Engineer: The target is an SRCR domain-containing protein from Gnathostomata, and the binder is a nanobody, numbered sequentially.

Target sequence: GSPPRRVSQTTPGPTSSNSTVRLIGSTSRCSGRVEIFRNGQWGTVCDDFWSLNNAQVVCQQVGCGRATRALRWAYFGPGSGPIWLDNVQCSGNELSITDCVHGGLGSHNCRHDEDAGVICQGKCIFLF

Starting nanobody: DVQLVESGGGLVHPGGSLRLSCAASGRTSSIVSYGWFRQAPGKDREFVAAIDLSDDSTYYADSVQGRFTISRDNDKNSVYLQMNSLKPEDTAVYYCAAKSLLLKGGTLYDRTYWGRGTQVTVSS

Backbone model:
């Protein structure tokens, strides 16, 4: 068989120019509570309608491949600060979670024991 | 709209077992997920276990994984928490929660309902 081929293309990672989303509360950089940076402040996403499609958008946005789980009930612990999004309903193909249908920025009836989380496959693309 | 009543708490020695029950009444057909939380004195309420009703998938806090099991009885609108190998650090008030979907003004949103809690004490 042929030797392994070098992959010349990289998927953007969490430190890309679109780093307004982060995953917090896990030892893996590719799982955690979803936090969004807006108005100078990190905030969370409520788990209302939280789905695998929503998780897929987040996992792609942070450069962590395919989503494997969408987690509710502050599985990765409660965050603090504002709750930026509620009722998020992504198709799964959006570039950013803020492009999905939602209830409006900062509009929610939630508490931090309802913060949404994701588990992504977590494979960074390694160039050889 | 949804009422939740926990039962089954009590005093137990380390290594023992308890089974908590949560009976749901009211608009139970709209419930999409149940969760169990707990709160020890002086601490924030923390997640313990949950079950999503669409596919019966379950998930657990790391501190209880392998010792606690969440389950439900479709006919009785009830959710259970089987707690085995109990430790003193499991001492807390345990709360049942339910997430219910509501349609209001053409918009779907959810509401979370909480039970009153049941005390679990693990002591020598």
């Amino acid at each position: 068989g042929s030797p392994p081929r070098r992959v010349s293309q990289t998927t953007p990672g969490p430190t890309s120019s679109n780093s307004t989303v982060r995953l917090i509360g896990s030892t893996s950089r590719c799982s955690g509570r979803v936090e969004i940076f807006r108005n100078g402040q990190w905030g969370t996403v409520c788990d209302d309608f939280w789905s695998l499609n929503n998780a897929q958008v987040v996992c792609q946005q942070v450069g962590c491949g395919r989503a494997t789980r969408a987690l509710r009930w502050a599985y990765f612990g409660p965050g603090s600060g504002p709750i930026w999004l509620d009722n998020v309903q992504c198709s799964g193909n959006e570039l950013s979670i803020t492009d999905c249908v939602h209830g409006g920025l900062g509009s929610h009836n939630c508490r931090h024991d309802e913060d949404a989380g994701v588990i992504c496959q977590g494979k960074c693309i390694f160039l050889f | 709209d949804v009422q939740l009543v926990e039962s089954g708490g009590g005093l137990v020695h380390p290594g023992g077992s308890l089974r908590l029950s949560c009976a749901a009444s009211g608009r139970t057909s709209s419930i999409v997920s149940y969760g169990w939380f707990r709160q020890a004195p002086g601490k924030d309420r923390e997640f313990v276990a949950a079950i999503d009703l669409s596919d019966d998938s379950t998930y657990y806090a790391d501190s209880v994984q392998g010792r606690f099991t969440i389950s439900r009885d479709n006919d009785k609108n009830s959710v259970y928490l089987q707690m085995n190998s109990l430790k003193p650090e499991d001492t807390a008030v345990y709360y049942c929660a339910a997430k219910s979907l509501l349609l209001k003004g053409g918009t779907l949103y959810d509401r979370t309902y909480w039970g009153r809690g049941t005390q679990v004490t693990v002591s020598s």

Analyst: All structures and binding effects here come from computation, not measurement.

Engineer: If G35W/K99F were adopted, would it be worth keeping for binding?

Analyst: No, predicted binding declines sharply. Lys99 in CDR3 forms salt bridges with the target's Asp47, Asp48 and Glu114, which phenylalanine cannot do. Gly35 in CDR1 grazes the target's Trp73, where tryptophan may not fit. The variant has no reliable pose, and either substitution could be responsible.

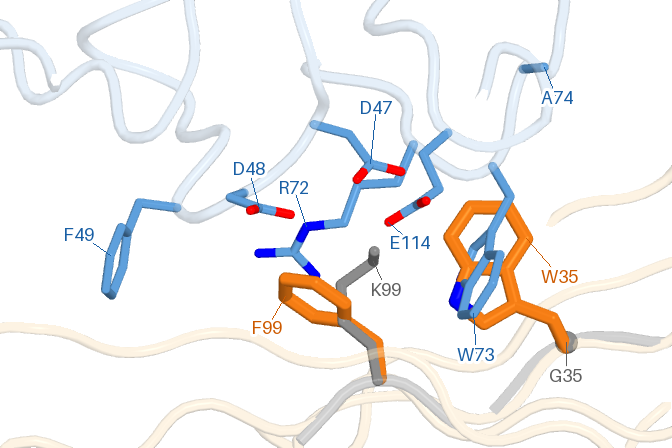
G35W/K99F laid onto the earlier pose, with old side chains gray, new ones orange and target residues, including Asp47, Asp48, Trp73 and Glu114, blue. Each close-up shows one of several predicted models, with close polar atoms joined by dashes; the text counts only contacts that most of the models share.

Engineer: Is binding gained or reduced with Y59V?

Analyst: Greatly reduced, as modelled. Tyr59 in CDR2 lies against the target's Arg69, Leu71 and Tyr75 and hydrogen-bonds to its Arg72 backbone. Valine is probably too short to cover that surface, and no dependable pose emerges.

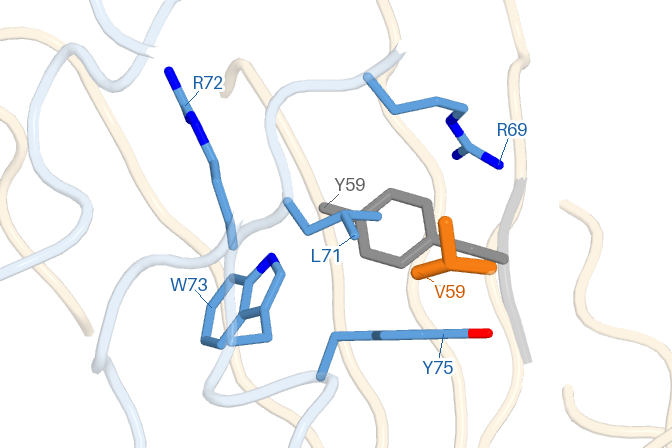
Y59V beside the target's Arg69, Leu71, Arg72 and Tyr75.

Engineer: Verdict on G35Y/A97W?

Analyst: Predicted to be very detrimental. Gly35 and CDR3's Ala97 both border the target's Trp73. Two large rings plausibly fill the space it occupies, though with no credible pose that remains an inference.

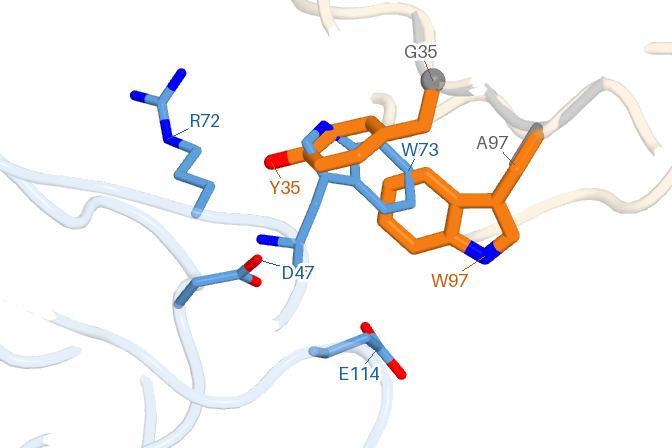
G35Y/A97W laid onto the earlier pose, near the target's Trp73.

Engineer: Would the A50Q variant bind more weakly than the working design, or more strongly?

Analyst: Much more weakly, by prediction. Ala50 in CDR2 also rests against the target's Trp73. The variant finds no convincing pose, suggesting that a longer, polar side chain fits poorly beside that ring.

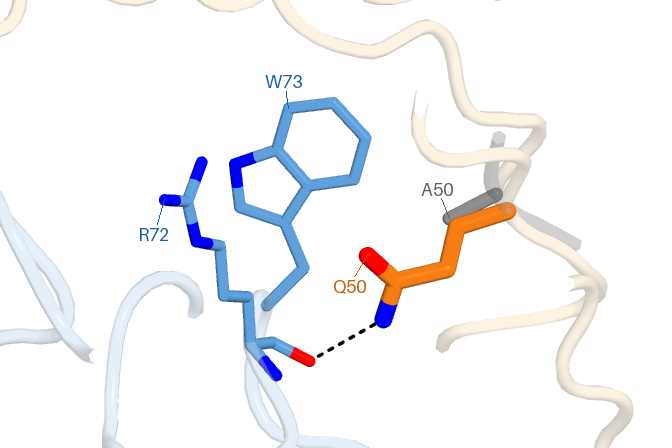
A50Q with the target's Arg72 and Trp73.

Engineer: Is binding better after L108F, or not?

Analyst: It's predicted to be worse. Leu108 in CDR3 contacts the target's Phe49. Pairing two aromatic rings sounds attractive, but the pose becomes uncertain, perhaps because a rigid ring cannot adjust to fit. The starting nanobody remains the working design.

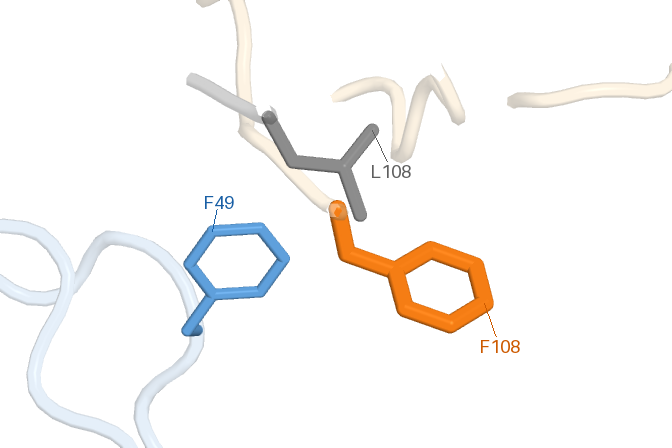
L108F beside the target's Phe49.

Engineer: Would L108R be worth adopting?

Analyst: Yes, predicted binding improves, and this becomes the working design. Arginine lies against the target's Phe49 as leucine does, with no new salt bridge, so the contacts don't explain the gain. Its flexible chain may suit the ring, or its charge the nearby acidic residues.

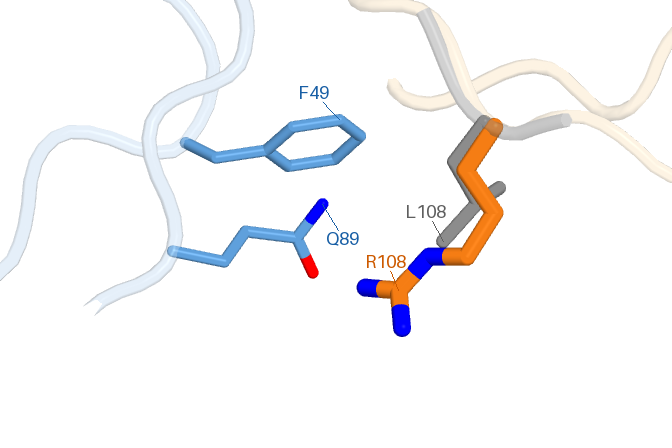
L108R with the target's Phe49 and Gln89.

Engineer: Does A98P/L101F gain binding or reduce it?

Analyst: It reduces computed binding. In CDR3, Leu101 sits against the target's Phe49, whereas phenylalanine only brushes it. Proline loses Ala98's faint contact with the target's Trp73 and may constrain the loop. Their effects can't be separated.

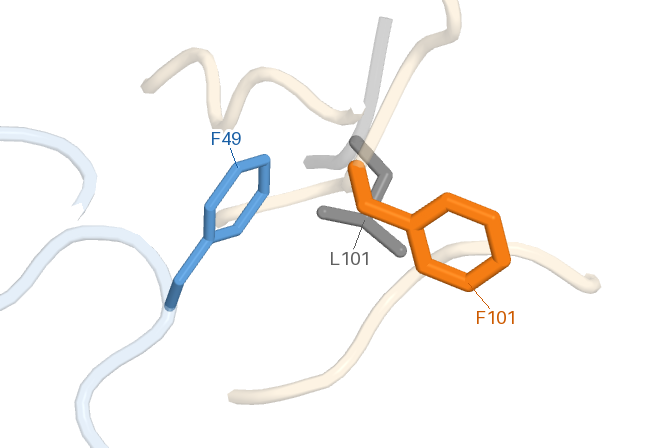
L101F beside the target's Phe49.

Engineer: What's the verdict on S33T?

Analyst: Strongly detrimental in the prediction. Ser33 in CDR1 touches and hydrogen-bonds to the target's Trp73. Threonine still touches it but bonds to the target's Arg72 instead, while the binder's Tyr59 loses its bond to that residue's backbone. The extra methyl group may disturb a close fit.

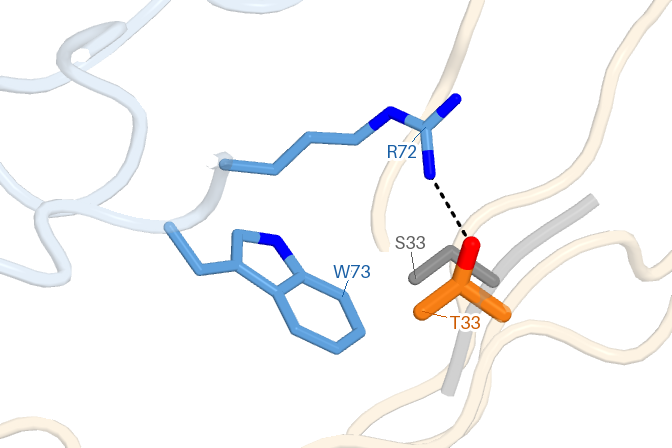
S33T with the target's Arg72 and Trp73.

Engineer: Would A98T bind more weakly or more strongly?

Analyst: Probably neither; the predictions are roughly equal. Threonine, like alanine, hardly reaches the target's Trp73. The binder's Lys99 picks up some packing against the target's Asp47, without evident benefit, so the working design keeps Ala98.

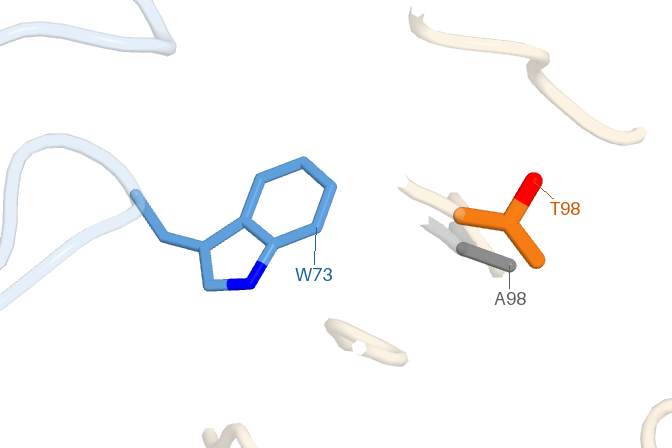
A98T near the target's Trp73.

Engineer: Is binding better after D52V/R108Y?

Analyst: No, it's modelled as far worse, with no trustworthy pose. Asp52 in CDR2 only skims the target's Ala70 and Arg72 in the working design, but valine removes a negative charge near that arginine. Tyrosine replaces Arg108 against the target's Phe49, echoing L108F, though either substitution could account for the loss.

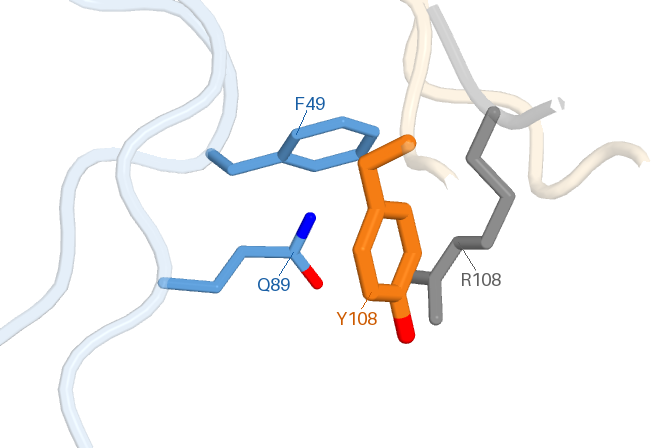
R108Y laid onto the earlier pose, with the target's Phe49 and Gln89.

Engineer: If S33R/A98Q were adopted, would it be worth keeping?

Analyst: No, expected binding falls steeply and no pose is well supported. Arginine replaces Ser33, the small hydrogen-bonding partner of the target's Trp73, and brings positive charge near its Arg72. That seems the likelier cause, since the binder's position 98 tolerates threonine, but glutamine there could contribute.

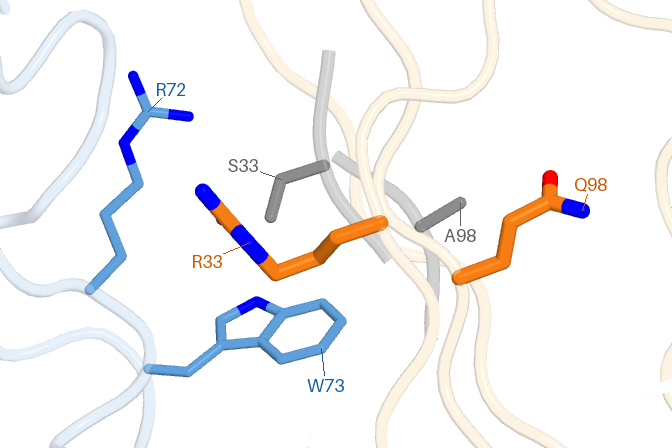
S33R/A98Q with the target's Arg72 and Trp73.

Engineer: Is binding gained or reduced with G35S/K99I?

Analyst: Heavily reduced, by prediction, again without a reliable pose. Isoleucine cannot replace Lys99's salt bridges to the target's Asp47, Asp48 and Glu114. Serine adds little bulk beside the target's Trp73, so I suspect the lost charge, but neither design that removes Lys99 leaves Gly35 intact.

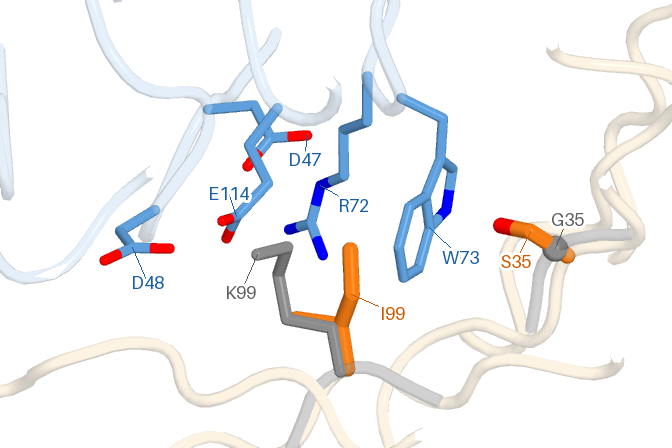
G35S/K99I laid onto the earlier pose, with the target's Asp47, Asp48, Trp73 and Glu114.

Engineer: Verdict on Y109L/D110Q?

Analyst: Highly beneficial, as computed, and both join the working design. Asp110 in CDR3 places a negative charge beside the target's Asp48. Glutamine plausibly relieves that repulsion while still packing against the target's Asp48 and Phe49 and hydrogen-bonding to the latter's backbone. Its own backbone also bonds to the target's Asn109.

The binder's Leu109, like the tyrosine, just grazes the target's Phe49 and Asn87, though this design alone can't divide the credit. The binder's Tyr59 loses its bond to the target's Arg72 backbone here too, so that loss by itself probably doesn't explain S33T.

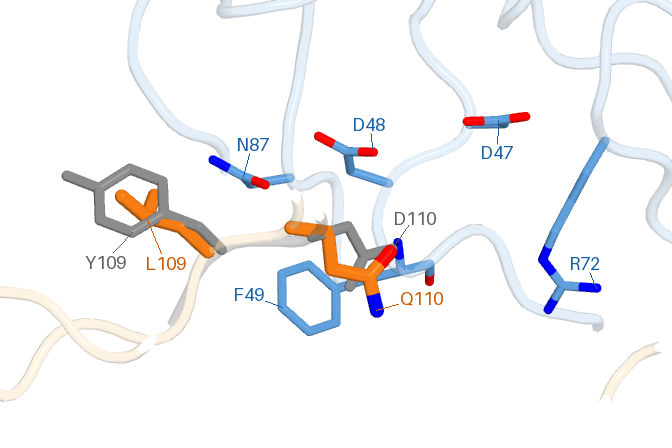
Y109L/D110Q with the target's Asp48, Phe49 and Asn87.

Engineer: Would D52E/S57D bind more weakly than the working design, or more strongly?

Analyst: More strongly, the prediction says, and both CDR2 substitutions carry forward. Glu52 keeps the salt bridge that Asp52 makes to the target's Arg72 in the preceding design. Ser57 has no lasting contact, while Asp57 pairs with the target's Arg69.

The target's Arg72 also regains its backbone bond to the binder's Tyr59, and gains packing from Lys99 and a hydrogen bond from Gln110. Two acids appear to complement this basic patch, although neither is isolated.

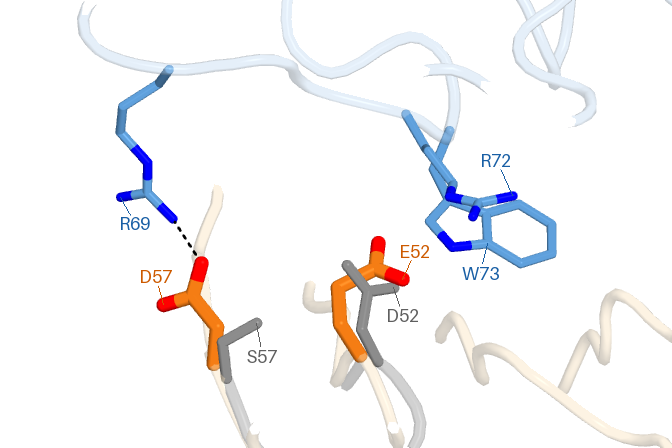
D52E/S57D with the target's Arg69 and Arg72.

Engineer: Is binding better after L109Y, or not?

Analyst: Not better; predicted binding is about unchanged, so Leu109 stays. Leucine barely reaches the target's Phe49, and tyrosine only brushes that residue and the target's Asn109. Since restoring tyrosine makes so little difference, D110Q probably supplies the earlier paired gain.

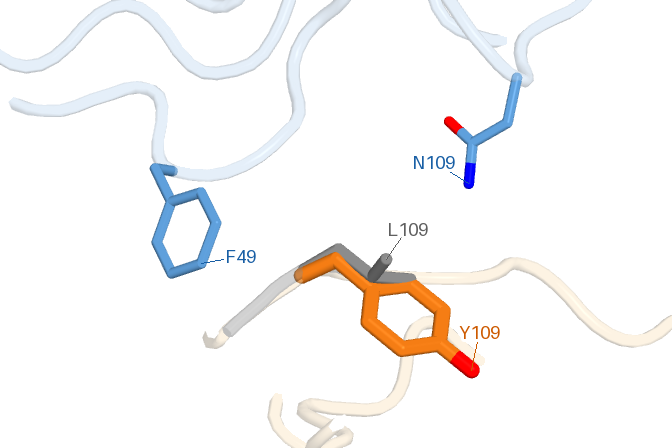
L109Y with the target's Phe49 and Asn109.

Engineer: Which design is best overall, and what does this target want?

Analyst: The one carrying D52E/S57D/L108R/Y109L/D110Q, which has a confidently modelled interface and is predicted to bind far better than the start.

Its sequence: DVQLVESGGGLVHPGGSLRLSCAASGRTSSIVSYGWFRQAPGKDREFVAAIELSDDDTYYADSVQGRFTISRDNDKNSVYLQMNSLKPEDTAVYYCAAKSLLLKGGTRLQRTYWGRGTQVTVSS

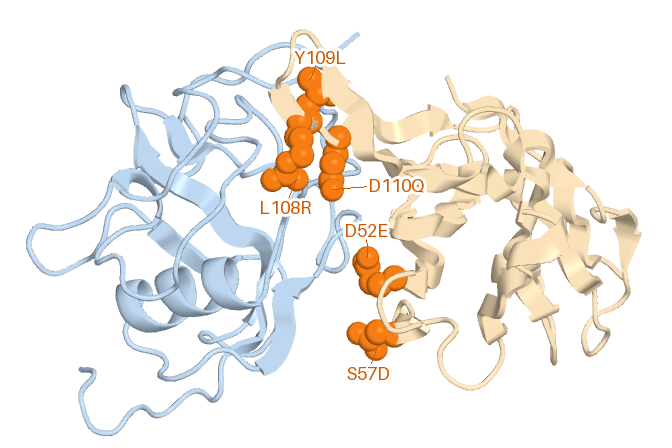
The whole final complex, target pale blue and binder pale orange, with side chains that differ from the start as orange spheres.

Analyst: The predictions favor a close fit around the target's Trp73. That means keeping the binder's Ser33, Gly35, Ala50 and Ala97 small, alongside Phe37, Phe47 and Thr112, which also contact the ring. They favor the large aromatic Tyr59 against the target's Leu71 and Tyr75, and the binder's Leu101 and Arg108 against the target's Phe49.

They also favor matched charges: the binder's Lys99 facing the target's Asp47, Asp48 and Glu114, acids at binder positions 52 and 57 facing the target's Arg72 and Arg69, and neutral, polar Gln110 beside the target's Asp48. In the framework, Arg45 pairs with the target's Asp113 and Trp114 lies against it, though neither is varied. Binder positions 98 and 109 tolerate some change.

The things to avoid, on these predictions, are added bulk around the target's Trp73, aromatic rings at binder positions 101 and 108, a short side chain at 59, an uncharged one at 99 and an acid at 110. Several of those cautions rest on paired substitutions and are correspondingly less certain.